Substitutions in a nanobody against nucleoside deoxyribosyltransferase

The target is a nucleoside deoxyribosyltransferase from a viral metagenome.

Target sequence: MLKVYVAGKISADTPAEMFANIRRGIALTVDIIRLGHAPYPTFTNFLWSLHEEIPNETFYSMDLAWLASADVMVVVPEGHDQSFGVHELEVPLCEELGIPVCMGIEDFKDWLHKYELLHEKKS

Starting nanobody, numbered sequentially along the chain: QVQLQESGGGLVQAGGSLRLSCAASGTISKFYDMGWYRQAPGKERELVAGILGSGRAGYADSVKSRFTISRDNAKNTVYLQMNSLKPEDTAVYYCAAIYEYGPGGDYWGQGTQVTVSS

All structures and binding outcomes here are computed predictions, not measurements.

What happens when the binder's CDR3 loop takes p.Gly102Leu and p.Gly105Leu? Gly102 only grazes target Met18 and Ser49, and Gly105 grazes target Ala12.

Prediction: The variant ranks better than the start and becomes the current lead. Leu102 rests against target Ser49 and Leu105 brushes target Glu53, although binder Glu100 loses polar contacts, including a salt bridge to target Lys9. The leucines probably fill space that glycine leaves empty.

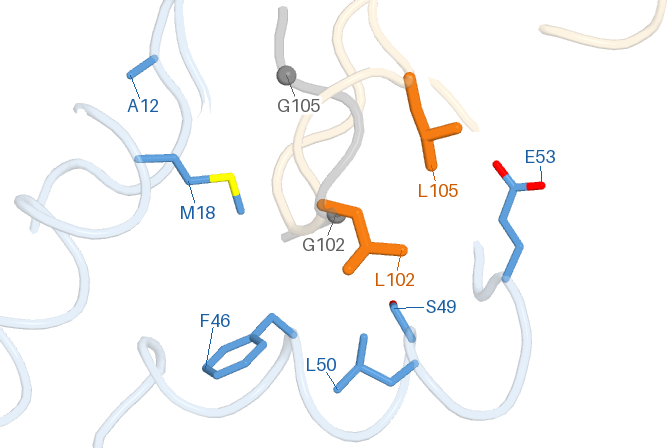
Substitutions p.Gly102Leu and p.Gly105Leu near target Ser49 and Glu53, with old side chains gray, new ones orange and target residues blue. Only one of the repeated predictions is pictured each time, with dashes for its possible hydrogen bonds; the text counts only contacts that most of the models share.

How do p.Phe31Ile in CDR1 and p.Ala57Thr in CDR2 fare? Phe31 lies against target Ile54 and Pro55 and shares a backbone hydrogen bond with Asn56; Ala57 skims target Phe84 and Glu88.

Prediction: Predicted binding is greatly improved, and both substitutions join the current lead. Ile31 keeps the backbone bond and meets target Glu53 and Pro55, while Thr57 stays peripheral. The smaller isoleucine may fit better, but neither substitution is tested alone.

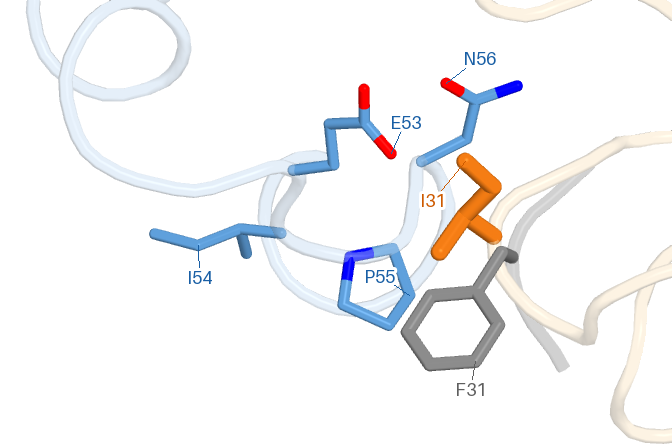
Substitution p.Phe31Ile beside target Glu53, Ile54, Pro55 and Asn56.

What follows from p.Ile98Thr and p.Tyr99His in CDR3? Ile98 bonds through its backbone to target Asn56. Tyr99 nestles among target Ser49, Glu53, Ile54 and Asn56, hydrogen bonding to Ser49 and the Ile54 backbone.

Prediction: This pair ranks far worse than the current lead and is dropped. The nanobody cannot be placed reliably, perhaps because histidine is too short to reproduce the tyrosine's contacts.

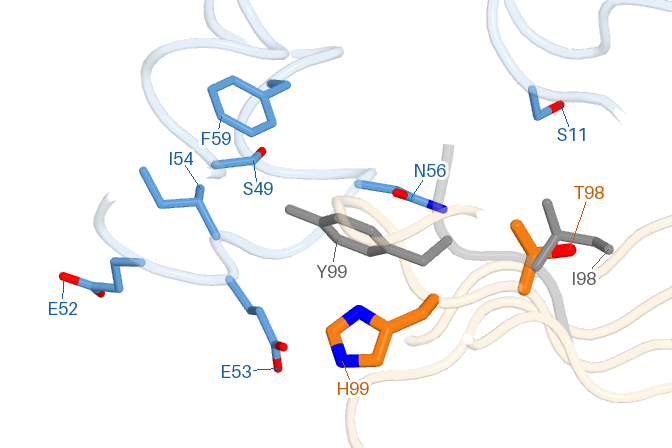
Substitutions p.Ile98Thr and p.Tyr99His, laid onto the earlier design's pose near target Ser49, Ile54 and Asn56.

What does p.Lys30Ser do in CDR1, where the lysine makes only glancing contact with target Pro55?

Prediction: Predicted binding is sharply reduced, so lysine stays. Ser30 gains packing and a backbone hydrogen bond with target Glu57, while binder Leu47 loses target Gln82 and Phe84. These mixed changes do not explain so large a drop.

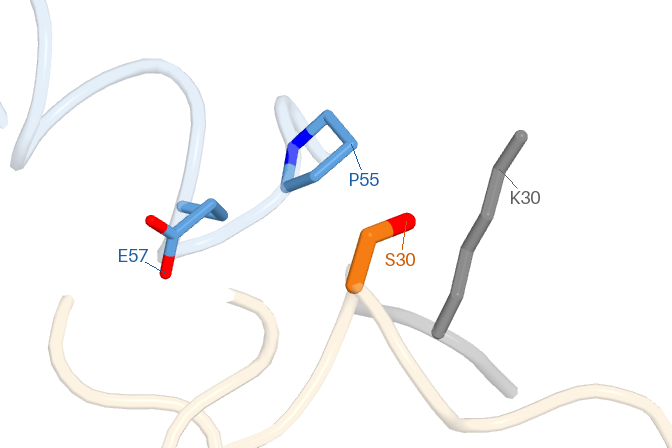
Substitution p.Lys30Ser with target Pro55 and Glu57.

How does the binder respond to p.Gly58Leu in CDR2 with p.Tyr101Arg in CDR3? Gly58 lightly touches target Phe84 and Glu88, and Tyr101 sits against target Ile10, Asn45, Asn56 and Phe59.

Prediction: It ranks far worse, and neither substitution is kept. No dependable binding arrangement emerges. A charged arginine may suit the tyrosine's partly hydrophobic site poorly, though added bulk at 58 could also matter.

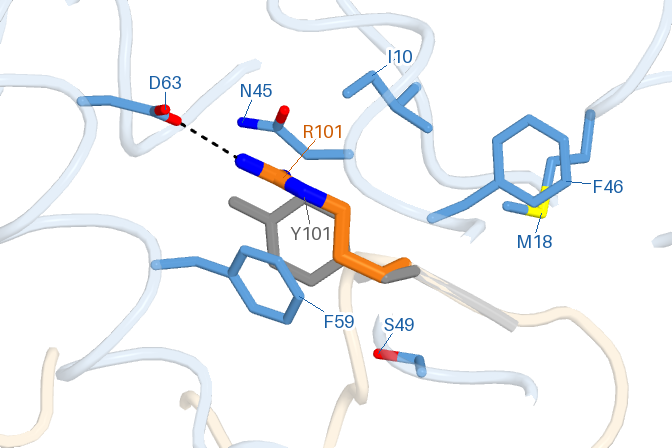
Substitution p.Tyr101Arg among target Ile10, Asn45 and Phe59.

What comes of p.Leu52Val in CDR2? The leucine contacts target Glu57, Tyr60 and Phe84.

Prediction: Predicted binding is reduced, and leucine remains. Val52 keeps both aromatic partners but loses target Glu57, presumably because it is one carbon shorter.

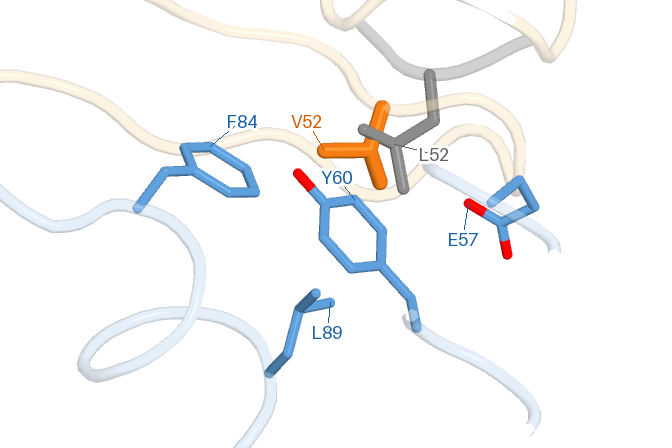
Substitution p.Leu52Val beside target Glu57, Tyr60 and Phe84.

What if p.Leu102Gly restores the original CDR3 residue? In the current lead, Leu102 leans on target Phe46 and Ser49.

Prediction: The reversion ranks far worse and is discarded. Glycine only brushes that surface, and the return of the salt bridge between binder Glu100 and target Lys9 does not compensate. This single substitution shows that Leu102 matters in itself, probably through hydrophobic packing.

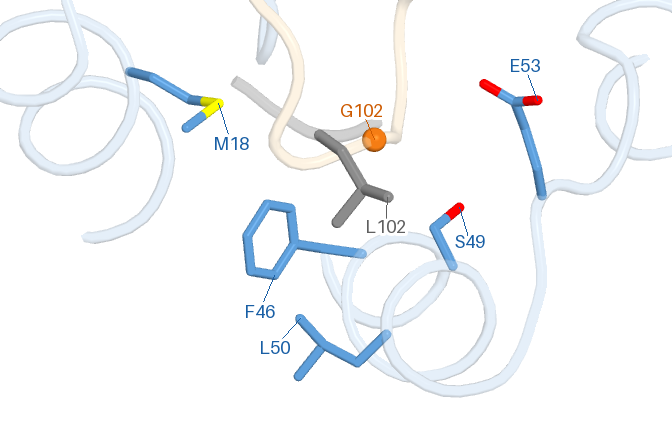
Substitution p.Leu102Gly near target Met18, Phe46 and Ser49.

Where does a variant with p.Ile98Thr and p.Tyr99Asn rank? In CDR3, Ile98 supplies a backbone bond to target Asn56, and Tyr99 bridges target Ser49 and Ile54.

Prediction: It ranks far worse, leaving the current lead in place. Its position on the target is uncertain. Asparagine can hydrogen bond but, like histidine, may lack the necessary reach; Thr98, present both times, could also be responsible.

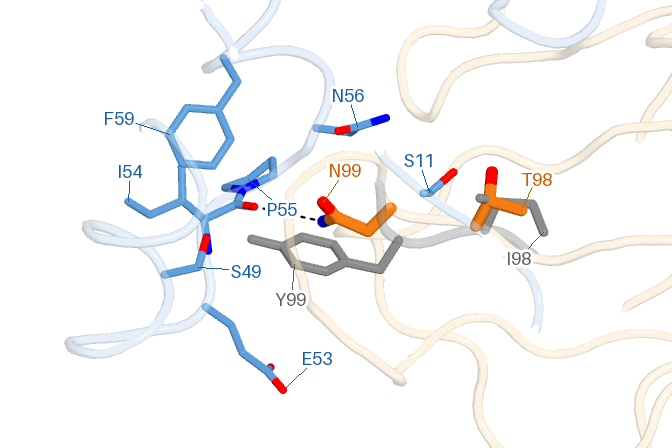
Substitutions p.Ile98Thr and p.Tyr99Asn near target Ser49, Ile54 and Asn56.

What is the effect of p.Leu52Met, at the CDR2 leucine touching target Glu57, Tyr60 and Phe84?

Prediction: With methionine, predicted binding is reduced, so it is not adopted. Met52 holds target Tyr60 and Phe84 but trades Glu57 for Leu89. Since valine also falls short, shape seems to count here alongside hydrophobicity.

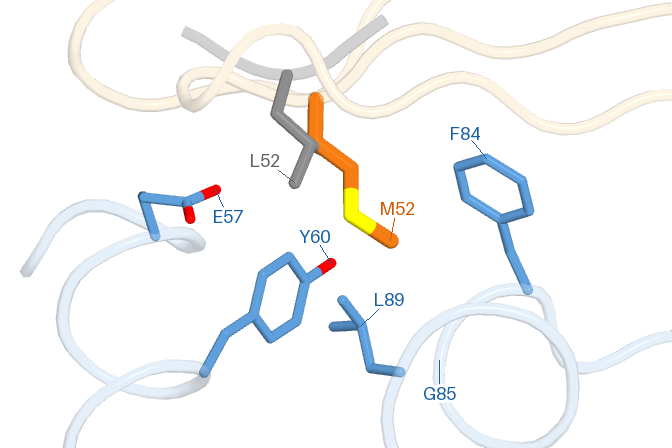
Substitution p.Leu52Met among target Glu57, Tyr60, Phe84 and Leu89.

How do p.Ile31His in CDR1 and p.Glu100Phe in CDR3 compare with the current lead? Ile31 rests on target Glu53 and Pro55. Glu100 hydrogen bonds to the backbone of target Ile10 and Ser11 and to the Ser11 hydroxyl.

Prediction: Predicted binding is greatly reduced, and both are set aside. His31 adds a hydrogen bond to target Glu53, but Phe100 merely lies against target Ser11. Its ring cannot replace the carboxylate's hydrogen bonds, a loss that may outweigh the gain.

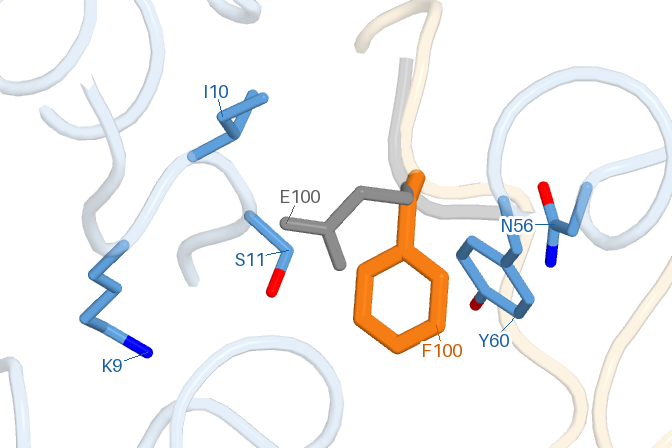
Substitution p.Glu100Phe beside target Lys9, Ile10 and Ser11.

What about p.Gly58Asp in CDR2 with p.Glu100Gly in CDR3? Gly58 skims target Phe84 and Glu88, while Glu100 bonds to the target loop at Ile10 and Ser11.

Prediction: The variant ranks worse and is not kept. Asp58 meets target Phe84 and Glu88, bringing two negative charges together, and Gly100 retains only its backbone bond to target Asn56. Repulsion and lost hydrogen bonds are both plausible costs.

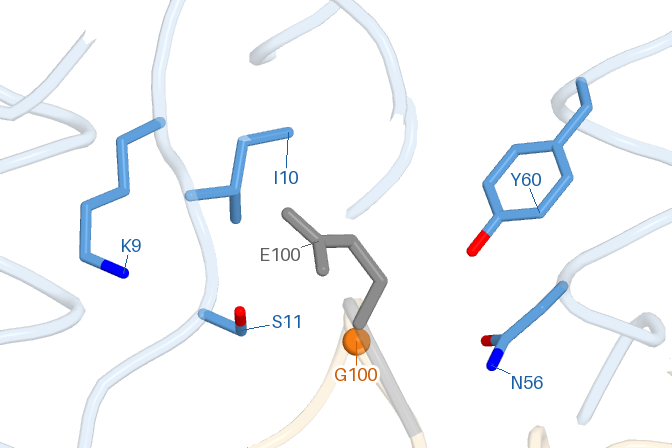
Substitution p.Glu100Gly near target Ile10, Ser11 and Asn56.

What do p.Ile98Leu and p.Glu100Leu bring to CDR3? Both original residues bond through their backbones to target Asn56, and Glu100 also engages target Ile10 and Ser11.

Prediction: Predicted binding is strongly reduced, so the current lead stands. The backbone bonds survive, but Leu100 contacts target Tyr60 instead of Ile10 and Ser11. This again suggests that the loop prefers a hydrogen bond acceptor, although Glu100 is never changed alone.

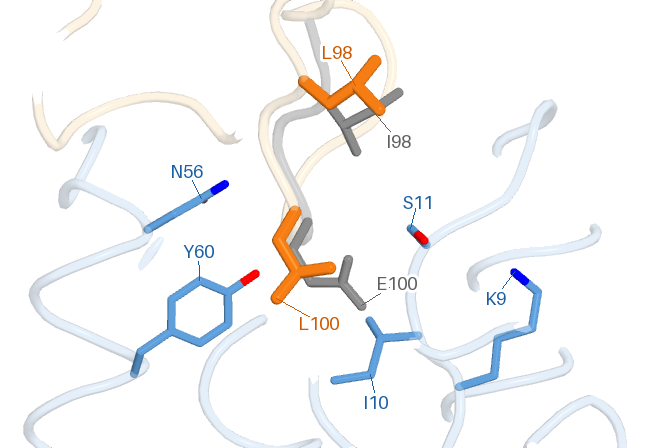
Substitutions p.Ile98Leu and p.Glu100Leu with target Ile10, Ser11, Asn56 and Tyr60.

What results from p.Gly58Ser in CDR2 and p.Tyr99Arg in CDR3? The glycine grazes target Phe84 and Glu88; the tyrosine contacts target Ser49, Glu53, Ile54 and Asn56.

Prediction: This combination ranks far worse and is dropped. The modelled complex is too uncertain for contacts to be read. Arginine is long but has no aromatic ring, which this site may need; a contribution from Ser58 cannot be excluded.

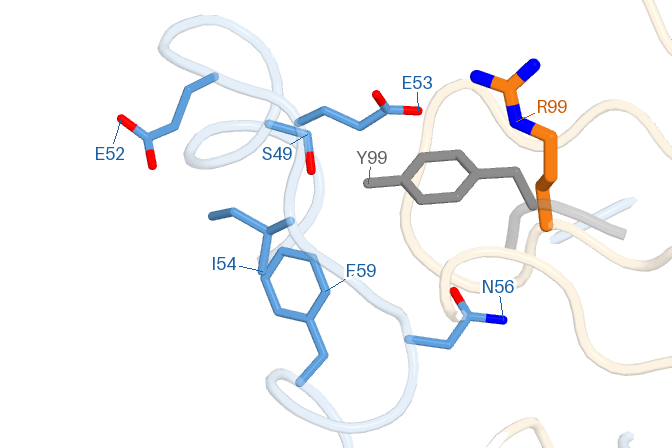
Substitution p.Tyr99Arg near target Ser49, Glu53 and Ile54.

How does p.Gly53Pro fare in CDR2, where the glycine backbone hydrogen bonds to target Glu57?

Prediction: Predicted binding is improved, making this variant the current lead. Proline has no backbone amide hydrogen to donate, and its ring rests against target Glu57 instead. That packing, possibly with a stiffer loop, appears to outweigh the lost bond.

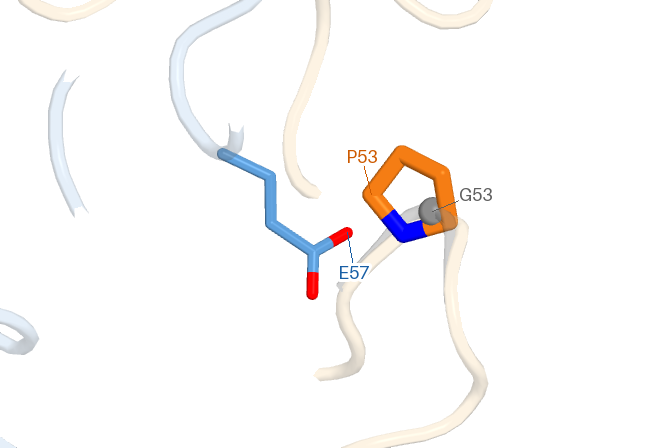
Substitution p.Gly53Pro beside target Glu57.

What happens with p.Gly58Phe in CDR2 and p.Leu105Asn in CDR3? Gly58 has slight contact with target Phe84 and Glu88, and Leu105 now lies against target Glu53.

Prediction: The pair ranks far worse and is left behind. Phe58 presses against target Phe84, Glu88 and Leu89, and Asn105 hydrogen bonds to target Glu53. However, binder Leu47 loses its bond to target Gln82, and binder Arg56 leaves target Leu89, so the new ring may be displacing its neighbours.

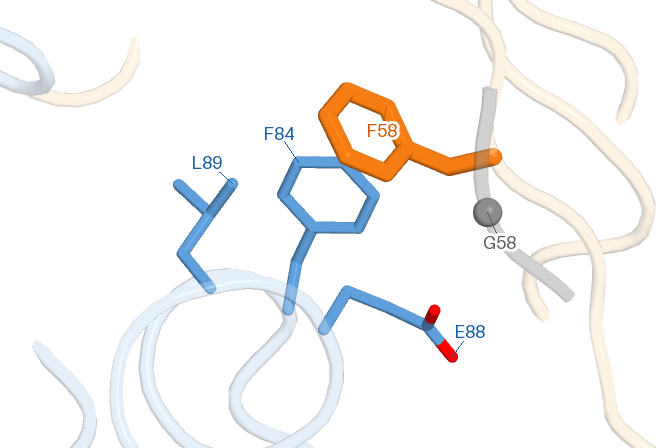
Substitution p.Gly58Phe among target Phe84, Glu88 and Leu89.

What does p.Leu102Ser do at the CDR3 position covering target Phe46 and Ser49?

Prediction: Predicted binding is greatly reduced, and leucine is retained. Ser102 scarcely reaches target Met18 and Ser49, and binder Tyr99 loses its hydrogen bond to that serine. Like glycine, the replacement seems too small to cover the patch.

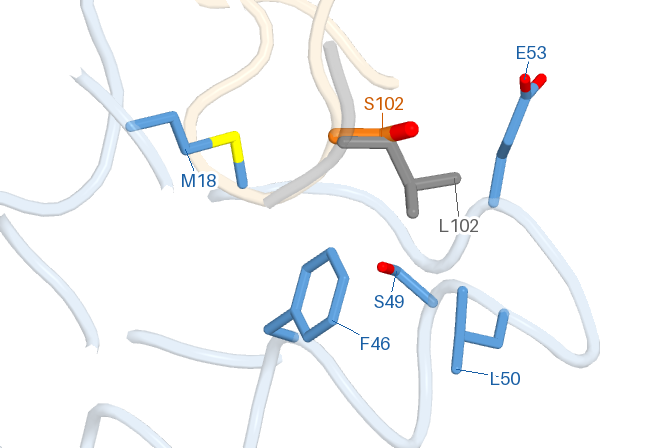
Substitution p.Leu102Ser near target Met18, Phe46 and Ser49.

How do p.Tyr99Arg and p.Leu102Pro behave together in CDR3? Both original residues touch target Ser49, with Tyr99 also reaching target Ile54 and Leu102 reaching target Phe46.

Prediction: They rank far worse and are not carried forward. No reliable placement is found. Two useful side chains are probably lost at once, and proline may also distort the loop.

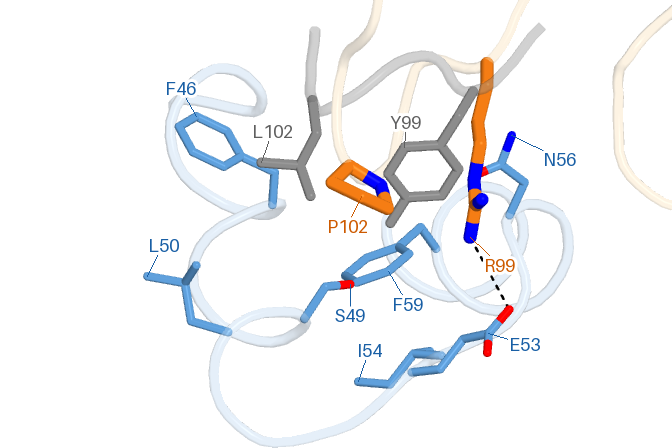
Substitutions p.Tyr99Arg and p.Leu102Pro near target Phe46, Ser49 and Ile54.

The best design overall carries p.Phe31Ile, p.Gly53Pro, p.Ala57Thr, p.Gly102Leu and p.Gly105Leu. It ranks far better than the start, and its interface is predicted with confidence.

Final sequence: QVQLQESGGGLVQAGGSLRLSCAASGTISKIYDMGWYRQAPGKERELVAGILPSGRTGYADSVKSRFTISRDNAKNTVYLQMNSLKPEDTAVYYCAAIYEYLPGLDYWGQGTQVTVSS

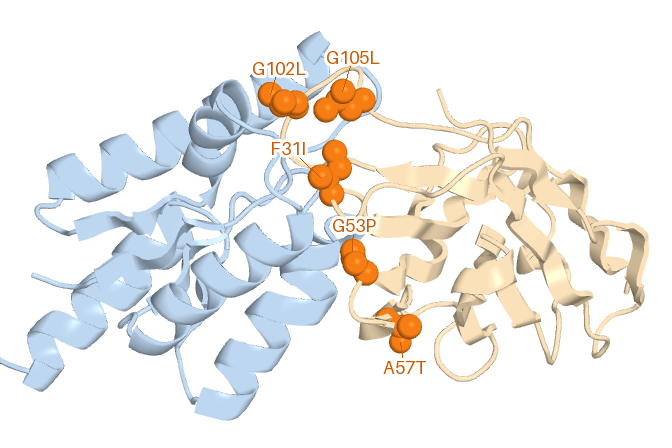
The whole final complex, with the target pale blue, the binder pale orange and side chains that differ from the start as orange spheres.

Against this target, the predictions favor a CDR3 that combines hydrophobic packing with well-placed hydrogen bonds. That means tyrosine at binder position 99 spanning target Ser49 and Ile54, glutamate at 100 for target Ile10 and Ser11, tyrosine at 101 against target Ile10 and Phe59, and leucine at 102 over target Phe46 and Ser49. The evidence is most direct for Leu102, since the others change only in pairs.

Elsewhere on the binder, they favor Leu52 against target Glu57, Tyr60 and Phe84, Pro53 beside target Glu57, and Lys30, for unclear reasons. Binder Ile31 and Leu105 both meet target Glu53, though their separate contributions are unknown. Binder Asp33, never varied, hydrogen bonds to target Asn56 and Tyr60.

The predictions disfavor small residues at binder position 102, valine or methionine at 52, and every tested pair that replaces Tyr99, Glu100 or Tyr101 or adds a side chain at Gly58. New contacts alone do not ensure better predicted binding, especially when existing ones are lost in exchange.